User: The target is CB1 cannabinoid receptor-interacting protein 1 from Caenorhabditis.

Target sequence: MTKYAFTVELAVKEFDSGDPLAFKMDGHRFDGALRTLKWSADQTYSVKVTTKPATEVTRINVNGNDLEVTKEKIGVFSGNWNTAGAEISKRGTRHPLIFLVNFAPEGQMKAEFQSKIYSKNDSHAVWGHKMNSVEFKCSGDDDGYVKIVDESYK

Starting binder: NKLGLSPEELKELENDYLFAKRYFKKKGFDFKGITEEQLEAFLEETLINKEKFKKFYKIMQKKQ

Structure prediction before any mutation:
Amino acid sequence: MTKYAFTVELAVKEFDSGDPLAFKMDGHRFDGALRTLKWSADQTYSVKVTTKPATEVTRINVNGNDLEVTKEKIGVFSGNWNTAGAEISKRGTRHPLIFLVNFAPEGQMKAEFQSKIYSKNDSHAVWGHKMNSVEFKCSGDDDGYVKIVDESYK
Amino acid sequence: NKLGLSPEELKELENDYLFAKRYFKKKGFDFKGITEEQLEAFLEETLINKEKFKKFYKIMQKKQ
């Protein structure tokens, strides 16, 4: 019955370069989400999760892969996702990519990003708008259900 | 308002209070019965402003 608000900021960068993900605004082609995130295969991505109020992050799962979660400081957690062996997206397609973030003592945020995976030598992966971070405004309840009520690309 | 806070500050404190209430409920505690030590530890772990929150907390507990 009681609902509470908190924010989750998600930042994804190429591990070696520190460059943010690129995205394109092609939702009109797919009858769905406005943005398509662009990923490279055979790349390591640094995923950073920041919460306010600060809370513990116990799990970060990206596209079905559990990351090794590191606490950087109070309220800031990270993990690395290696896309080695990821299937390259077919031309003209995109696919959902799911982020799951678990919080202590309870709760899971599920964020879905329409995505395209490029080969590591394809420079198109880095062309487009830059996603420095996404801020999710979340609503939680006593049953541990977490709902994203707003998102803001930075 | 009673604390001399901006509307934004007051909304943030209300959210923090509800967040605290859930936090302690999930740990098996009645929020009205938590100790000062438990509240202090919670505020340190969450980085919530202790002075503003404690003043708001006392007001909300009186309204019970």
């Amino acid at each position: 019955m009681t609902k509470y608000a908190f924010t989750v900021e998600l930042a994804v960068k190429e591990f070696d370069s520190g460059d943010p993900l690129a995205f394109k605004m092609d939702g009109h082609r797919f009858d769905g989400a406005l943005r398509t995130l662009k990923w490279s295969a055979d790349q390591t991505y640094s995923v950073k999760v920041t919460t306010k109020p600060a809370t513990e992050v116990t799990r970060i799962n990206v596209n079905g892969n559990d990351l090794e979660v590191t606490k950087e400081k109070i309220g800031v957690f990270s993990g690395n996702w290696n896309t080695a062996g990821a299937e390259i997206s077919k031309r003209g397609t995109r696919h959902p990519l799911i982020f799951l973030v678990n919080f202590a003592p309870e709760g899971q945020m599920k964020a879905e990003f329409q995505s395209k995976i490029y080969s590591k030598n394809d420079s198109h992966a880095v062309w487009g708008h830059k996603m420095n971070s996404v801020e999710f405004k979340c609503s939680g309840d006593d049953d541990g259900y977490v709902k994203i009520v707003d998102e803001s690309y930075k | 308002n009673k604390l001399g806070l901006s509307p934004e500050e007051l909304k943030e404190l209300e959210n923090d209070y509800l967040f605290a209430k859930r936090y302690f409920k999930k740990k098996g505690f009645d929020f009205k019965g938590i100790t000062e030590e438990q509240l202090e530890a919670f505020l340190e772990e969450t980085l919530i402003n202790k002075e503003k929150f404690k003043k708001f907390y006392k007001i909300m507990q009186k309204k019970q």

Reply: All structures and binding effects here are computed predictions, not measurements.

User: The binder's L47, in a loop, rests against the target's A54 and I74. With L47→M, is binding tightened or loosened?

Reply: Loosened, by the look of the prediction. The variant has no reliable placement, so its contacts are unknown. Flexible methionine may fit this hydrophobic patch less well than leucine.

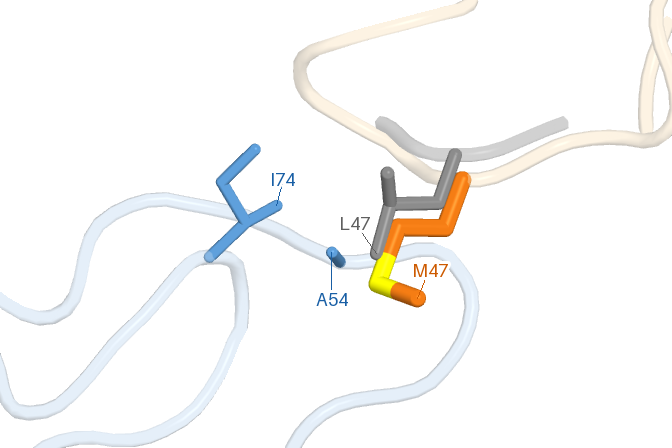
L47→M near A54 and I74, with the old side chain gray, the new one orange and target residues blue. Throughout, dashed lines are the polar contacts of just the one model drawn; the text counts only contacts that most of the models share.

User: Assess whether D16→F with L47→Q is likely to gain or lose affinity. D16, in helix 1, only grazes the target's P53, while L47 covers A54 and I74.

Reply: It is predicted to lose affinity, and its position is uncertain. A polar amide may suit leucine's patch poorly, though either mutation could be responsible.

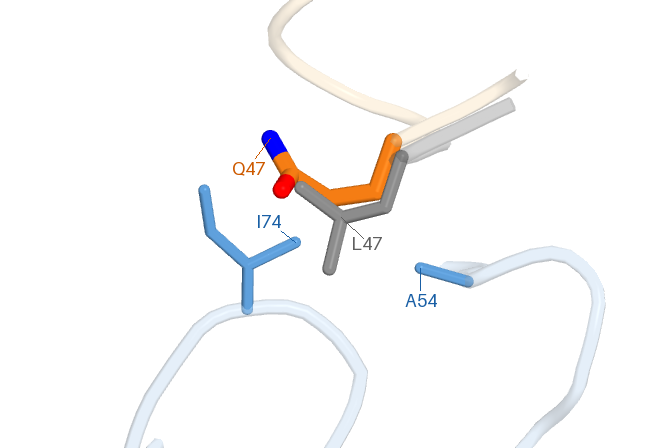
L47→Q near the target's A54 and I74.

User: T46, in binder helix 2, forms a backbone-to-backbone hydrogen bond with the target's A54. Is T46→R a stronger binder than the working design?

Reply: No, weaker in the prediction, with no dependable binding geometry. Arginine has the same backbone groups, so its bulk or charge may be the difficulty.

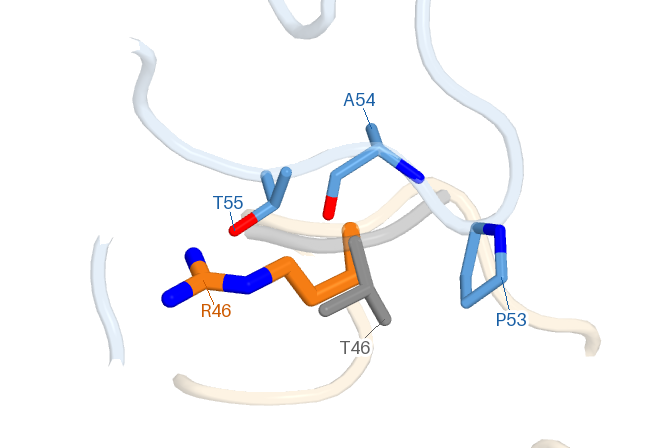
T46→R near the target's P53, A54 and T55.

User: In binder helix 1, E12 forms a salt bridge with the target's K52, and K21 has no lasting contact. Do E12→W and K21→T tighten or loosen binding?

Reply: They are predicted to loosen it, and the arrangement is unresolved. Tryptophan cannot keep the salt bridge, which may matter, but the two effects cannot be separated.

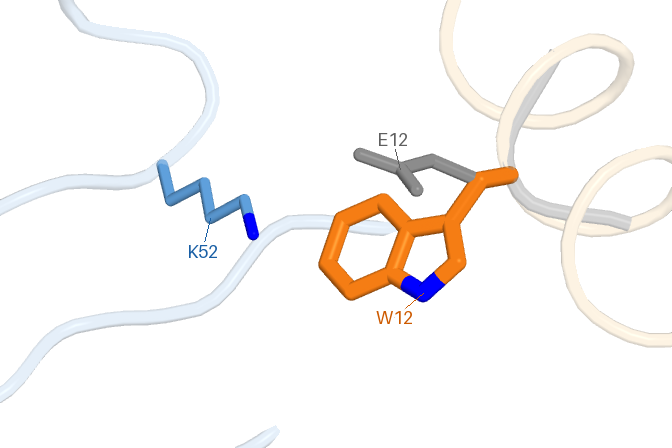
E12→W near the target's K52, with the variant overlaid on the earlier pose.

User: Are R22→N and K25→R, in helix 1, likely to gain or lose affinity? R22 lies against the target's Y4 and E106, hydrogen bonding to Y4 and the backbones of E106 and D141. K25 brushes D142.

Reply: A gain is predicted, and both join the working design. N22 keeps only the Y4 contacts. R25 settles against D142 and bonds to its backbone, while the binder's K26 loses that bond. A shorter residue at 22 may ease crowding while R25 reaches the acidic loop, though neither is isolated here.

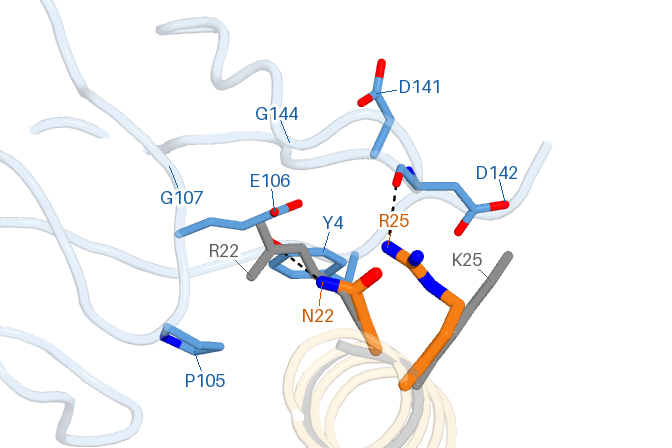
R22→N and K25→R near the target's Y4, E106, D141 and D142.

User: The binder's N15 touches the target's A5 and hydrogen bonds to its backbone, and T46 has its backbone bond to A54. Does N15→I with T46→M make a stronger binder?

Reply: No, a much weaker one is predicted, without a trustworthy pose. Isoleucine's side chain cannot hydrogen bond to the target's strand, and methionine may crowd position 46. Either could contribute.

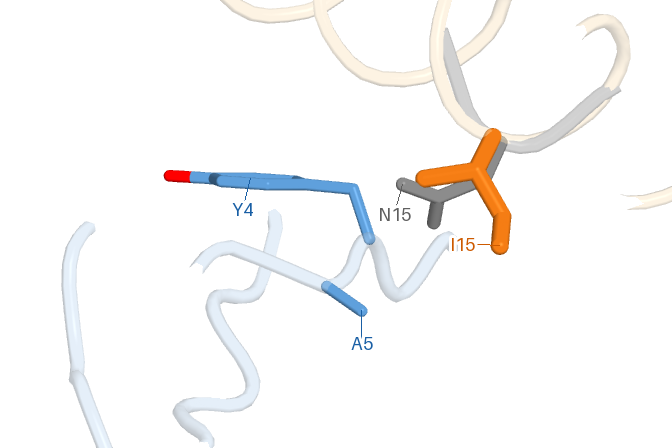
N15→I near the target's Y4 and A5, overlaid on the earlier pose.

User: With D16→Y and L18→A, is binding tightened or loosened? D16 skims the target's P53, and L18, also in helix 1, leans on T2.

Reply: Greatly tightened, according to the model, so both are kept. Y16 packs against P53, A18 lightly touches T2, K3 and Y4, and the binder's N22 gains a bond to the D141 backbone. Aromatic rings pack well on proline, and alanine may let the helix sit closer. Their separate shares are unknown.

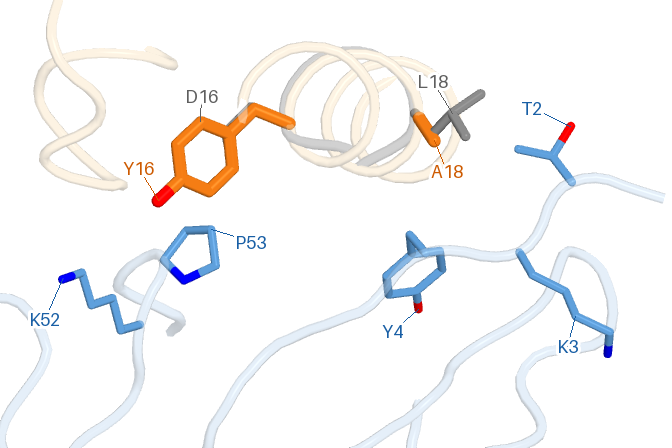
D16→Y and L18→A near the target's T2, K3, Y4 and P53.

User: The binder's Y16 now sits on P53. Assess whether Y16→R gains or loses affinity.

Reply: It is expected to lose affinity. R16 still lies against P53, but a flexible, charged chain probably covers proline less well than tyrosine does.

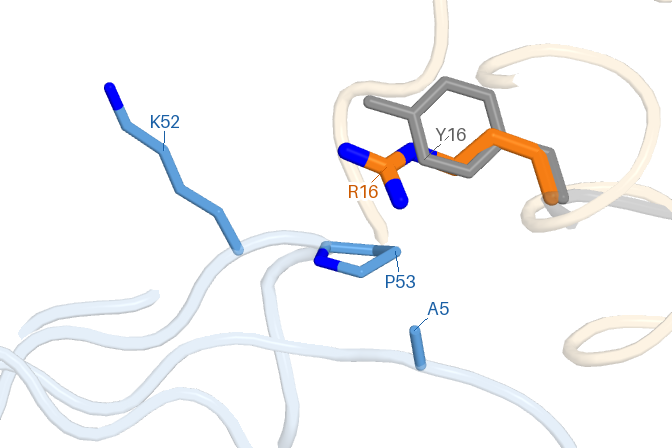
Y16→R near the target's A5, K52 and P53.

User: Is Y16→F with G33→K stronger than the working design? Y16 contacts P53, while G33, in a binder loop, has no consistent target contact.

Reply: No, it is predicted to be far weaker, and cannot be placed with confidence. The tyrosine hydroxyl may matter, or the loop may need glycine's flexibility. This pair cannot tell us which.

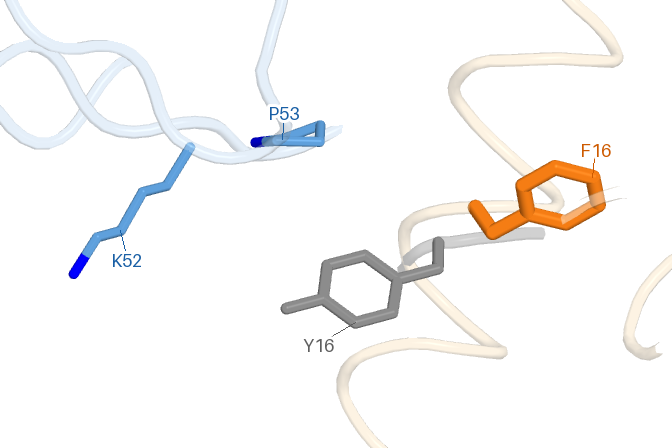
Y16→F near the target's K52 and P53.

User: N15 bonds to the target's A5 backbone, and L47 meets A54 and I74. Do N15→D and L47→I tighten or loosen binding?

Reply: They loosen it sharply in the prediction. I47 keeps both partners, and D15 still touches A5 but loses the hydrogen bond. The binder's N22 also loses its D141 bond. New contacts from binder to target, E12 with K52, A18 with Y4 and F19 with F6, do not compensate. Aspartate cannot donate a hydrogen bond as asparagine does, though isoleucine's shape may also count.

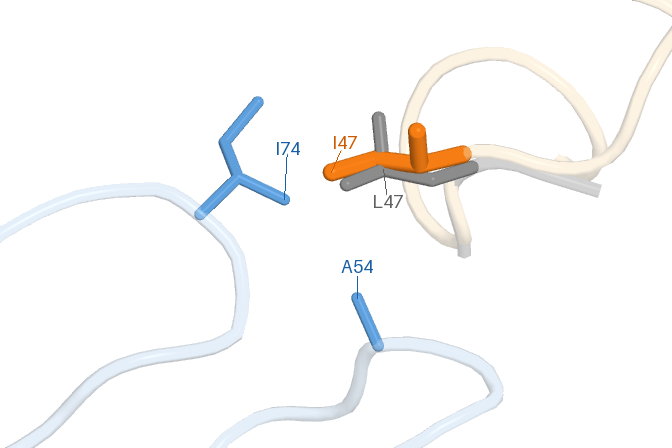
L47→I near the target's A54 and I74.

User: M60, in binder helix 3, makes no regular contact with the target. Is M60→Q likely to gain or lose affinity?

Reply: A large loss is predicted, with the binding mode left uncertain. The contacts do not explain it. Methionine might support the binder's own fold.

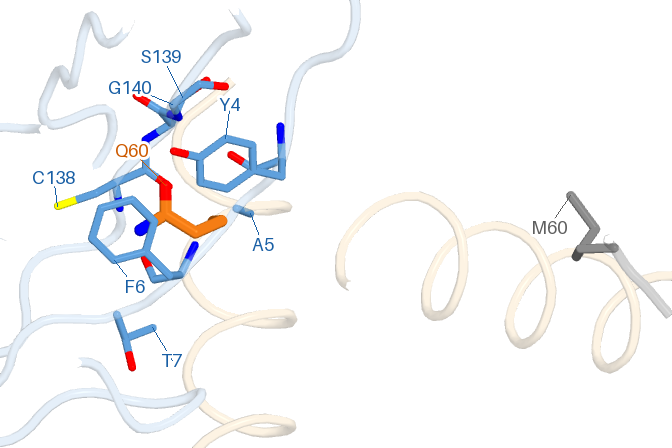
M60→Q with the target's Y4 to T7 and C138 to G140, overlaid on the earlier pose.

User: In helix 1, F19 packs against the target's Y4 and P53, and K21 just reaches T2. Is F19→Y with K21→R a stronger binder?

Reply: No, weaker as modelled. Both keep their contacts, but the binder's N22 loses its bond to the D141 backbone. The added hydroxyl might nudge the helix, although the cause is unclear.

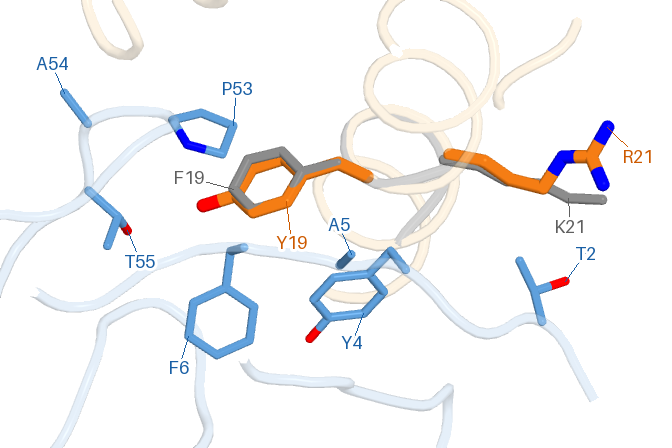
F19→Y and K21→R near the target's T2, Y4 and P53.

User: Y16 rests on P53, and E45, in binder helix 2, grazes the target's A54 and I74. With Y16→D and E45→I, is binding tightened or loosened?

Reply: Much loosened, the prediction suggests. D16 hardly reaches P53, I45 remains peripheral, and the binder's N22 loses its bonds to Y4 and D141. Removing the ring from P53 is a plausible cause, though I45 may contribute.

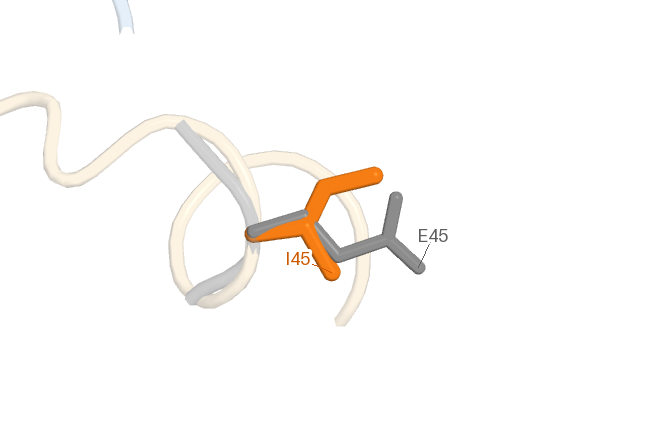
E45→I, with no target residue close enough to be drawn.

User: Assess N22→S for a gain or loss of affinity. N22 lies against the target's Y4 and hydrogen bonds to Y4, D142 and the D141 backbone.

Reply: It is predicted to gain, and is carried forward. S22 tucks against T2 and Y4 and keeps the D142 bond. The binder's K26 picks up the D141 backbone, while R25 loses its bond to the D142 backbone. Serine probably leaves room for K26 to reach in.

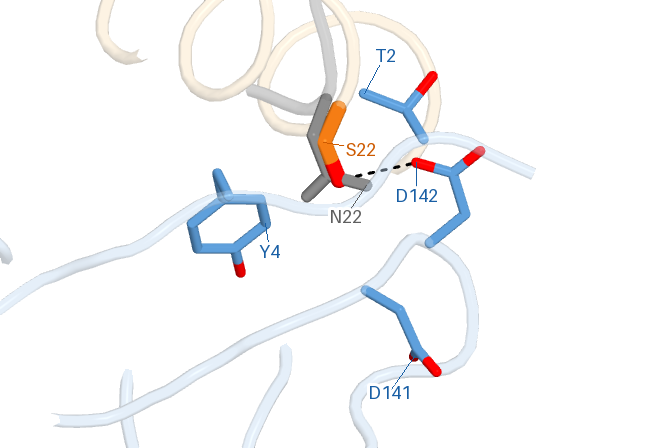
N22→S near the target's T2, Y4, D141 and D142.

User: With S22 touching T2 and Y4 and bonding to D142, is S22→R a stronger binder?

Reply: No, far weaker by prediction, even though R22 bonds to Y4 and the D141 backbone and forms a salt bridge with E106. The binder's K26 gains an E106 salt bridge and a D142 backbone bond, but loses its Y4 and D141 bonds and its packing on D142. Arginine seems to displace K26, and the extra charge pairs do not repay that.

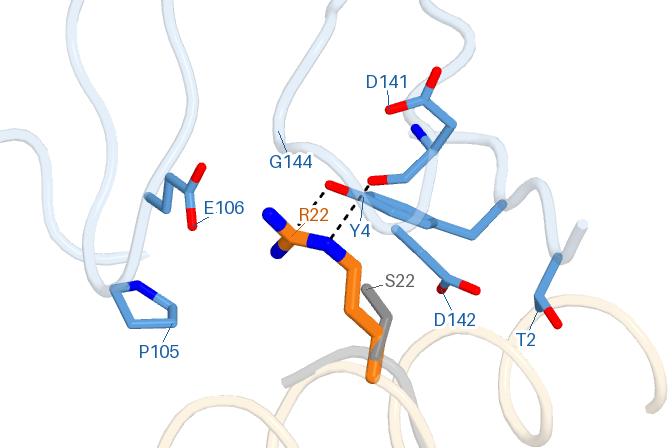
S22→R near the target's Y4, E106, D141 and D142.

User: Y16 covers P53, and F19 contacts both Y4 and P53. Do Y16→Q and F19→W tighten or loosen binding?

Reply: The model has them loosening it greatly. W19 additionally reaches the target's F6 and T55, but Q16 has no stable contact, and the binder's K27 leaves P105. Losing tyrosine, wedging in a larger ring, or both could explain it.

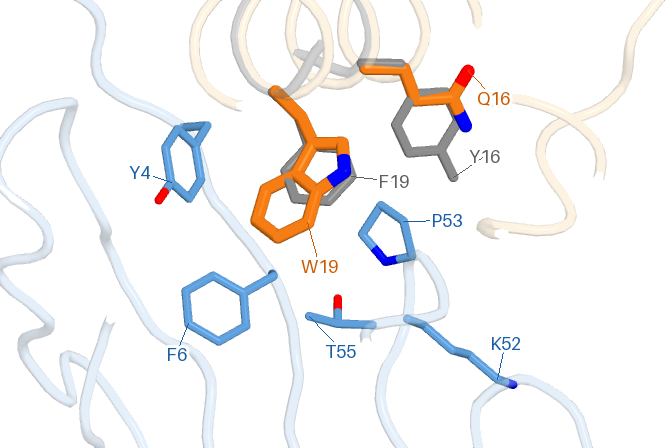
Y16→Q and F19→W near the target's Y4, F6, P53 and T55.

User: A18 lightly touches the target's T2, K3 and Y4. R25 hydrogen bonds to T2 and forms a salt bridge with D142. Are A18→P and R25→K likely to gain or lose affinity?

Reply: A large loss is expected. P18 presses against Y4, and K25 keeps the salt bridge but loses the T2 bond. Proline may distort helix 1, and lysine is less able to link two partners, so either could be at fault.

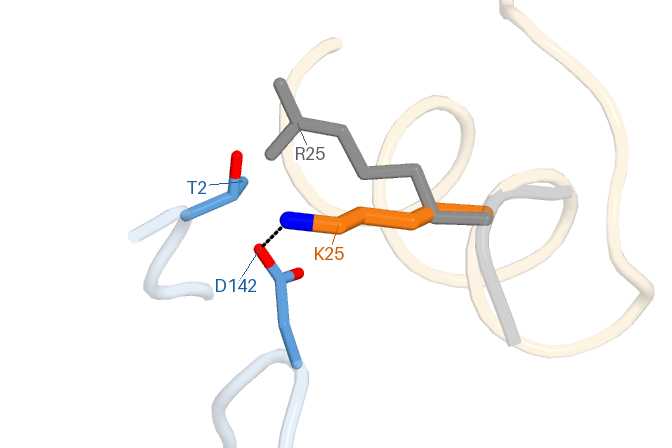
R25→K near the target's T2 and D142.

User: Which design comes out best overall?

Reply: The one carrying D16→Y, L18→A, R22→S and K25→R. It has a confidently modelled interface and is predicted to bind far better than the start.

Final binder: NKLGLSPEELKELENYYAFAKSYFRKKGFDFKGITEEQLEAFLEETLINKEKFKKFYKIMQKKQ

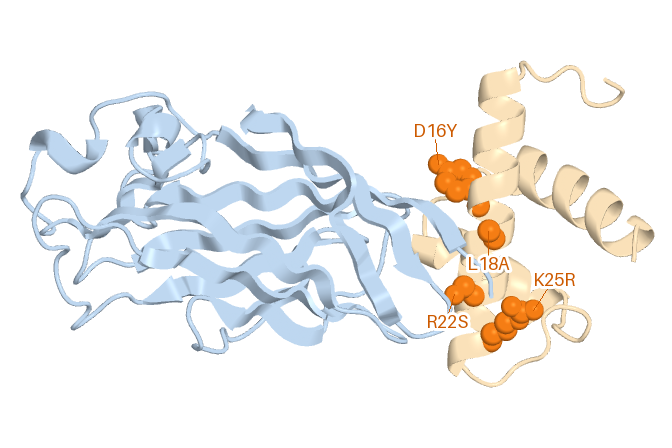
The final complex, with the target pale blue, the binder pale orange and side chains that differ from the start as orange spheres.

User: What does this target want from a binder?

Reply: The predictions favor a helix presenting tyrosine at 16 to the target's P53, phenylalanine at 19 to Y4 and P53, and asparagine at 15 to the A5 backbone. They favor small residues at 22 and, less certainly, 18. Serine at 22 appears to let the binder's K26 bond to the target's Y4 and the E106 and D141 backbones, while R25 links T2 and D142. The binder's Y23, K26 and K27 rest on the target's P105.

A second patch uses the binder's T46 backbone against A54, branched, hydrophobic L47 against A54 and I74, and I48 against P53.

The predictions argue against arginine at 16, 22 or 46, methionine at 47, and glutamine at 60, despite that position's lack of steady contact. Larger rings at 19, proline at 18 and replacements for N15 also look unfavorable, though they appear only in paired mutations.